Fitting a minibinder to a bacterial TIR domain

A surface that mixes greasy and charged groups poses a double problem: a binder must cover the nonpolar patches while giving polar groups partners to replace the water they lose. This site on a bacterial TIR domain-containing protein is such a surface, with leucines, valines and a tyrosine lying among glutamates, histidines and basic residues.

The target sequence is: MSDSSTKKVQIFTSYAHEDEELKNEMDKYLKVLKRSGKIDTWNDRALIAGQEWNDSIMDELRKANVILLLISVDFNASDFIWDKELAESMRRHEEGSAYVVPIILRNCKWTSLPYAKLQALPRNARPILDYPDRDAAFTEVADGIERLVDHILAK

The starting binder, 66 residues long, is: QSLLFMDSDEFTKEVKAYAKELKKSGNKEDAEELEDLAQQYIDSKGDPIASNIAYTDIFILLNNLQ

All structures and binding outcomes here come from computation, and none from experiment.

The binder meets the target mainly through its third helix, helped by the preceding loop and its N-terminal loop. Each step edits the running best, which at first is the starting binder.

Step 1 makes F59L in the third helix, where the phenylalanine rests against target H93 and E94. The edit is predicted to weaken binding and is dropped. Leucine keeps H93 but loses E94, probably because it covers less surface than the ring.

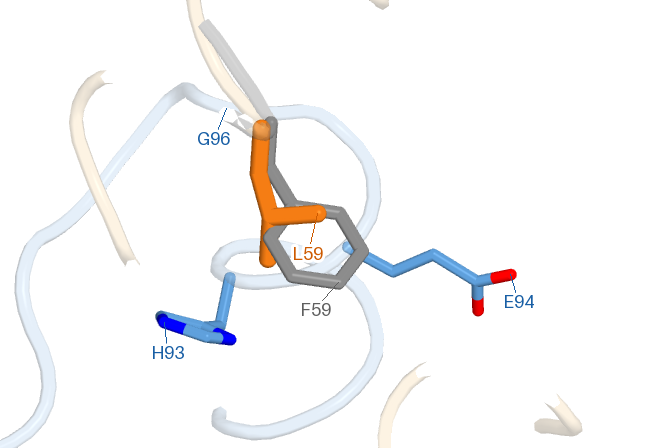
F59L beside target H93 and E94, with the old side chain gray, the new one orange and target residues blue. In every panel, a dashed line is a polar contact in that particular model; some don't hold up in repeat predictions, and the text doesn't count them.

Step 2 pairs D47R with N52V. Binder D47, in the loop, forms a salt bridge with target R147, and N52 hydrogen-bonds to the backbone of target V100. Predicted binding weakens, so neither edit stays. V52 touches target Y99 and the R47 backbone bonds to target Q119, but the salt bridge is gone. Charge reversal is a plausible cause, though it is not isolated.

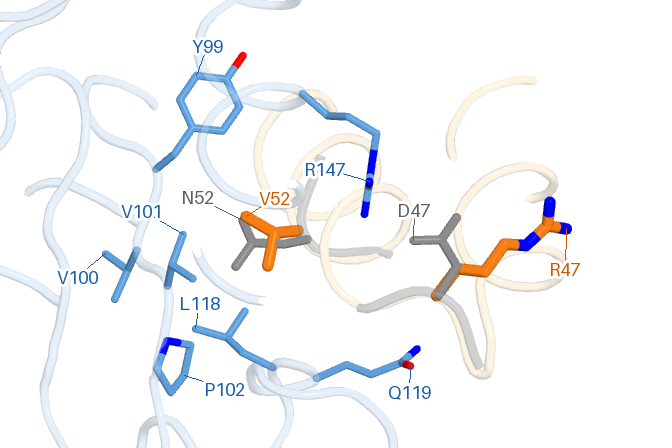
N52V and D47R with target Y99, V100, Q119 and R147.

Step 3 makes Y55K and I60S along the third helix. Y55 lies against target H93 and L118, and I60 against target G96 and Y99. The pair is predicted to strengthen binding and joins the running best. K55 keeps H93 and hydrogen-bonds to the backbone of target K117, while S60 touches only G96. The new bond or the reduced bulk may help.

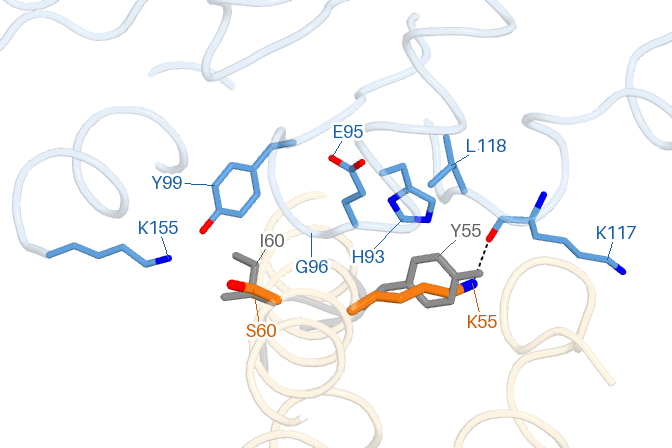
Y55K and I60S near target H93, G96, Y99 and K117.

Step 4 combines D57E and N63H. Binder D57 hydrogen-bonds to target Y99 and H151 and pairs with target K155; N63, near the helix end, grazes target E95. Modelled binding strengthens, and both edits are kept. E57 retains all three partners and H63 settles against E95. Either glutamate's reach or histidine's broader face could account for the gain.

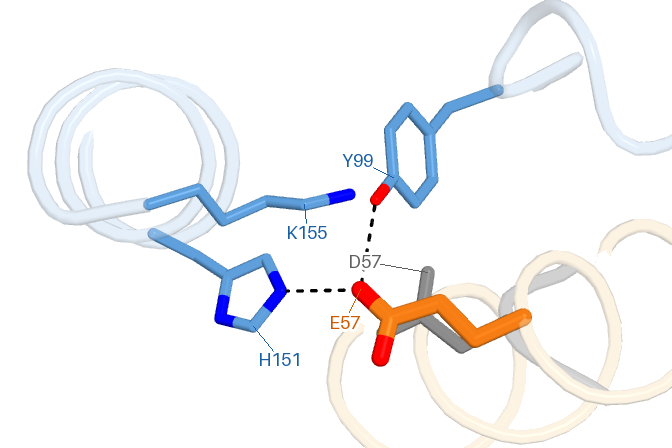
D57E among target Y99, H151 and K155.

Step 5 brings M6E, N52Y, T56M and F59H. On the target, K117 is brushed by M6, V100 bonded by N52, G96 and Y99 covered by T56, and H93 and E94 covered by F59. The set is predicted to weaken binding greatly and is discarded. No reliable bound arrangement emerges, perhaps because the larger residues at 52 and 56 crowd the interface.

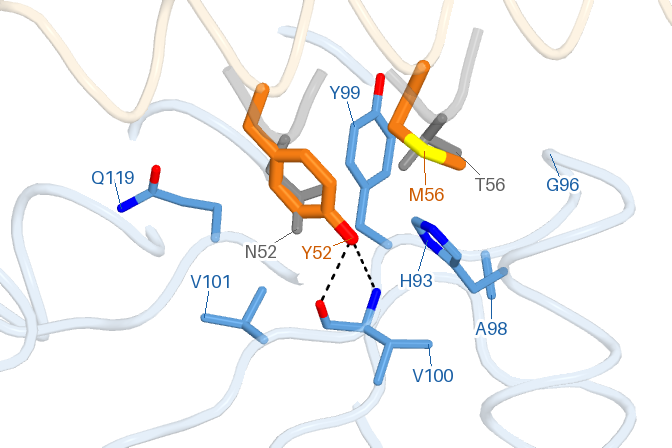
N52Y and T56M near target G96, Y99 and V100.

Step 6 makes I49R and K55Y. Binder I49 nestles among target L121, G144, R147 and L148, while K55 contacts target H93 and the K117 backbone. Predicted binding weakens sharply, and the running best stands. The binder cannot be placed with confidence. Since the starting design accommodates Y55, the likelier culprit is arginine, a positive charge in a largely nonpolar pocket beside R147.

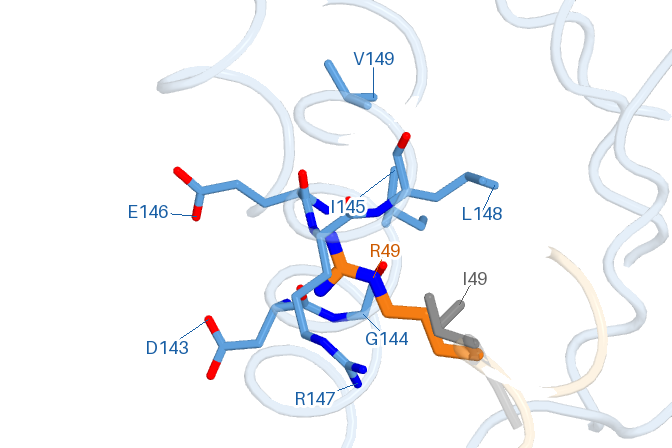
I49R laid onto the earlier design's pose, near target G144, R147 and L148.

Step 7 tries F59L with S60I, where F59 touches target H93 and E94 and S60 touches target G96. Much weaker binding is predicted, and both edits are dropped. L59 loses E94, and I60 gains no partner. Binder K55 also loses its hydrogen bond and T56 its contact with G96, suggesting that the helix shifts.

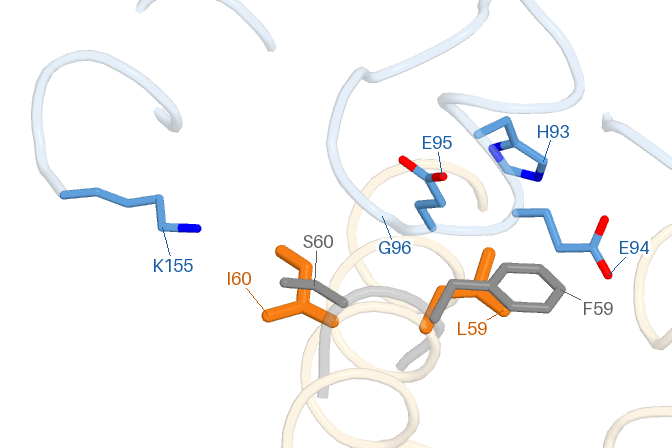
F59L and S60I beside target H93, E94 and G96.

Step 8 makes D7Y, T56S, F59H and H63N. Binder D7 skims target K117, while T56, F59 and H63 together cover target H93, E94, E95, G96 and Y99. These edits are predicted to weaken binding greatly and are not kept. Y7 finds no lasting partner, S56 loses G96, and binder L4 leaves target M90 and H93. Several small packing losses may add up.

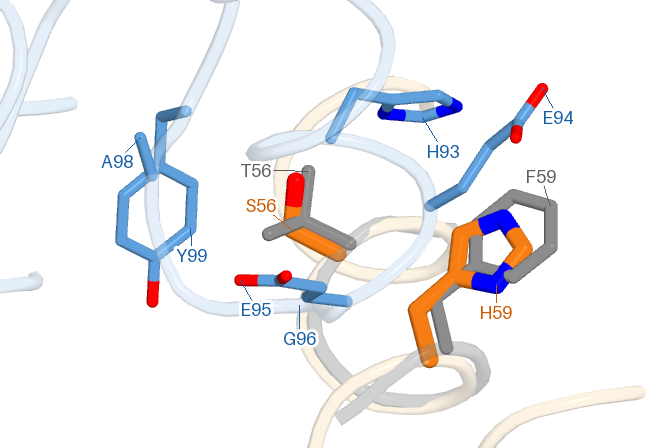
F59H and T56S with target H93, E94, G96 and Y99.

Step 9 makes L4I in the N-terminal loop, where leucine touches target M90 and H93. Predicted binding is essentially unchanged, so the running best keeps leucine. Isoleucine holds H93 and swaps M90 for target E94, apparently an even trade.

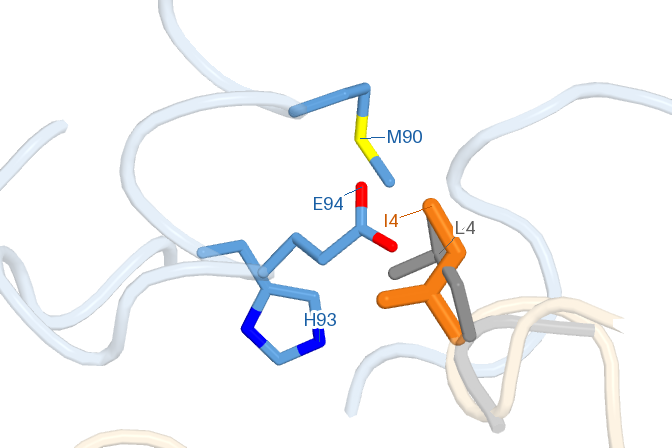
L4I near target M90, H93 and E94.

Step 10 pairs P48Y with E57W. P48 opens the third helix against target Q119, A120 and L121, and E57 bonds to target Y99, H151 and K155. Binding is expected to weaken greatly, and the pair is discarded. No dependable complex is found. Either large ring might clash, and tryptophan cannot replace a carboxylate's salt bridge.

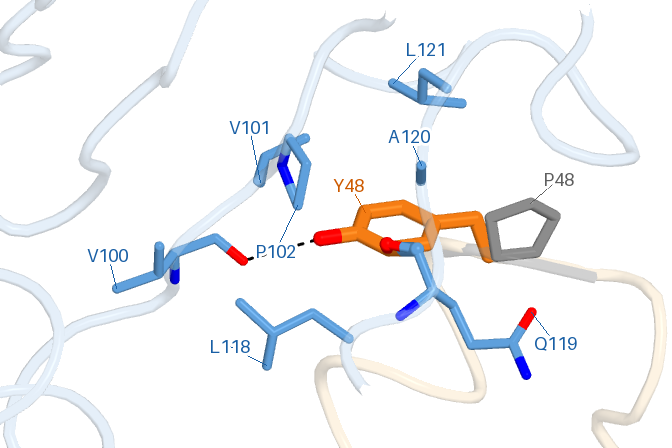
P48Y beside target Q119, A120 and L121.

Step 11 makes F5D and E57M. Binder F5 lightly brushes target P114 and K117, while E57 holds its three polar partners. The prediction is for far weaker binding, leaving the running best as it is. The binder's placement becomes uncertain. Loss of the charged network at 57 is the likelier reason, although F5D may contribute.

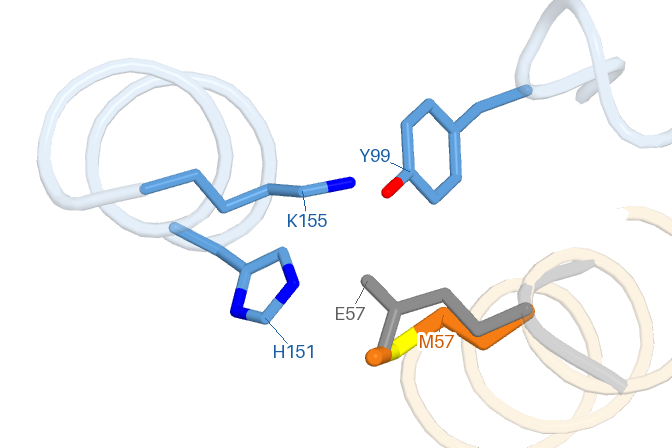
E57M laid onto the earlier design's pose, with target Y99, H151 and K155.

Step 12 makes T56L, where threonine fits against target G96 and Y99. This edit alone is predicted to weaken binding greatly and is dropped. Leucine adds contacts with target H93 and A98, but binder E57 loses its hydrogen bond to Y99 and L4 loses H93. The extra bulk seems to displace its neighbours, so touching more residues need not mean fitting better.

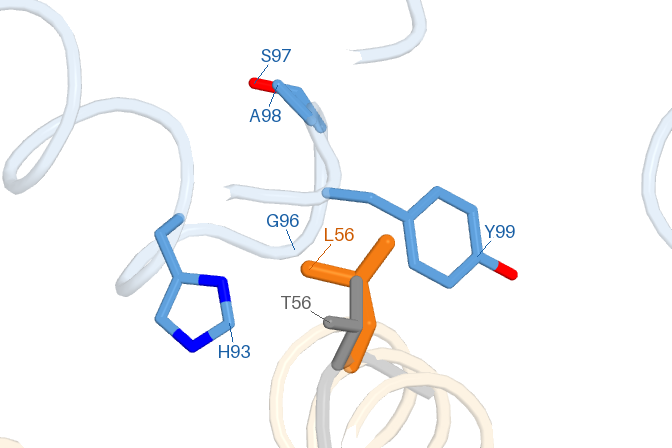
T56L among target H93, G96, A98 and Y99.

Step 13 makes N52I, replacing the asparagine bonded to the backbone of target V100. Stronger binding is predicted, and I52 enters the running best. It lies against target Y99, V101 and Q119. Burying nonpolar surface here apparently outweighs losing that bond, another from binder S51 to Q119, and some packing by binder P48.

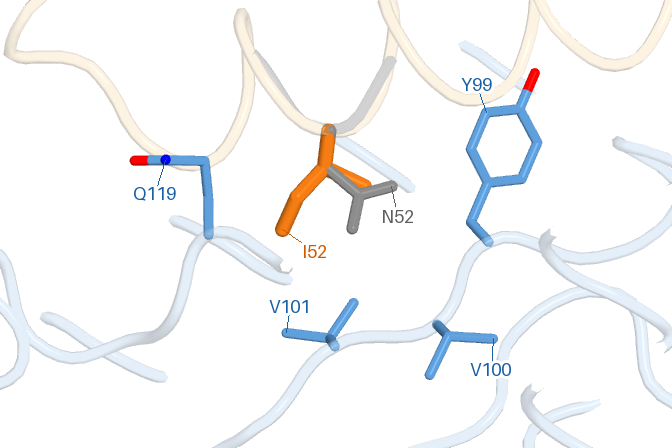
N52I with target Y99, V100, V101 and Q119.

Step 14 makes I53W, where isoleucine sits against target L148 and H151. Modelled binding weakens severely, so isoleucine stays. The variant has no convincing bound position, most likely because the indole is too large for the space between the helices.

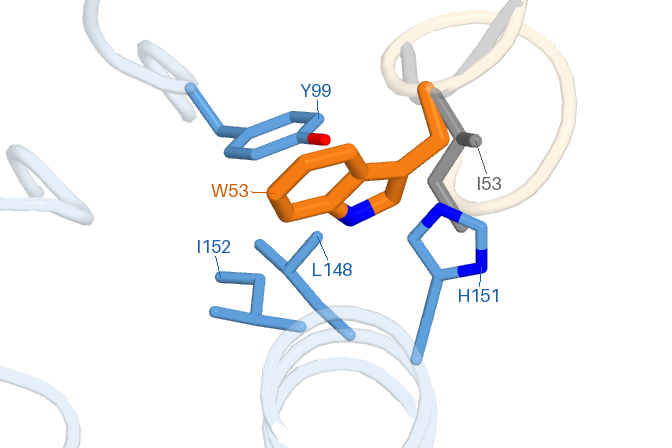
I53W laid onto the earlier design's pose, near target L148 and H151.

Step 15 combines S8L, K28E, I49N and H63R. S8 in the first helix grazes target Q119, K28 in the second has no stable target partner, I49 fills its pocket, and H63 touches target E95. The set is predicted to weaken binding greatly and is discarded. No new contacts can be trusted. As in step 6, a polar residue at 49 is the main suspect, without being tested alone.

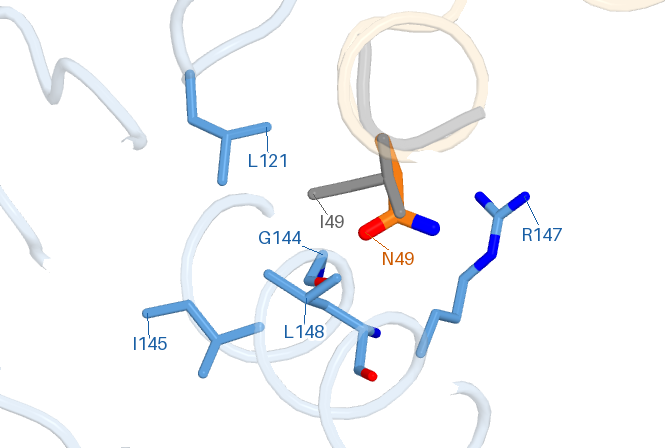
I49N among target L121, G144, R147 and L148.

Step 16 pairs D7P with F59W. Binder D7 only just reaches target K117, and F59 covers target H93 and E94. Predicted binding weakens, and neither edit is kept. W59 has the same partners and P7 has no steady ones, so the contacts offer little explanation.

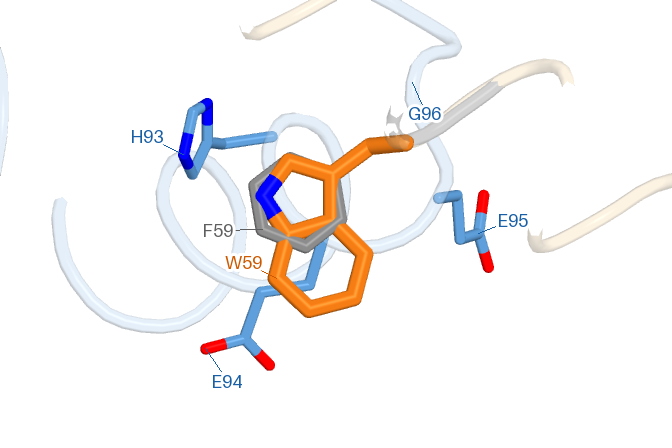
F59W beside target H93 and E94.

Step 17 makes L4I, F5Y, A38L and F59L. L4 touches target M90 and H93, F5 brushes target P114 and K117, A38 in the second helix has no lasting target contact, and F59 covers target H93 and E94. Together the edits are predicted to strengthen binding, and all are kept. I4 meets H93 and E94, Y5 rests on P114, L38 stays off the target, and L59 touches only H93. Binder S2 regains a hydrogen bond to E94, while K55 loses its bond to K117. Earlier, L4I alone is neutral and F59L alone unfavorable, so the gain may come from Y5, L38 or the combination.

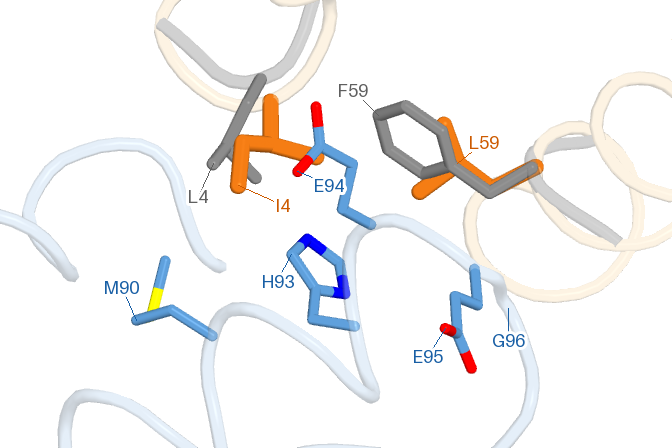
L4I and F59L with target M90, H93 and E94.

The overall best carries L4I, F5Y, A38L, N52I, Y55K, D57E, F59L, I60S and N63H. Its interface is confidently modelled, and it is predicted to bind far more strongly than the start.

Its sequence is: QSLIYMDSDEFTKEVKAYAKELKKSGNKEDAEELEDLLQQYIDSKGDPIASIIAKTEILSLLHNLQ

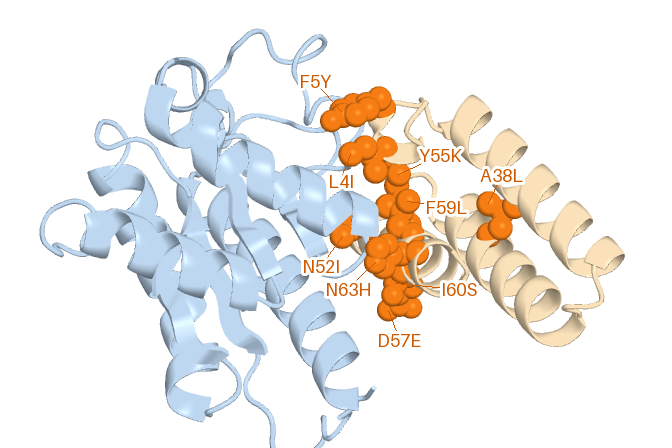
The whole final complex, with the target pale blue, the binder pale orange and side chains that differ from the start as orange spheres.

The predictions favor a helix with a compact nonpolar core: binder P48 and I49 against target L121, I52 against target Y99 and V101, and I53 against target L148 and H151. Isoleucine at 52 is the one gain traced to a single edit. Acidic side chains flank this core, with binder D47 pairing with target R147, and E57 engaging target Y99, H151 and K155.

Farther along, the favored designs keep small residues, T56 and S60, opposite target G96, and H63 against target E95. Binder position 59 covers target H93 with phenylalanine or, in a suitable context, leucine, while the N-terminal loop adds contacts with target E94 and P114. The predictions argue most directly against extra bulk at binder positions 53 and 56. From combined edits, they also disfavor a large ring at 48, polar or charged residues at 49, and losing the negative charge at 47 or 57.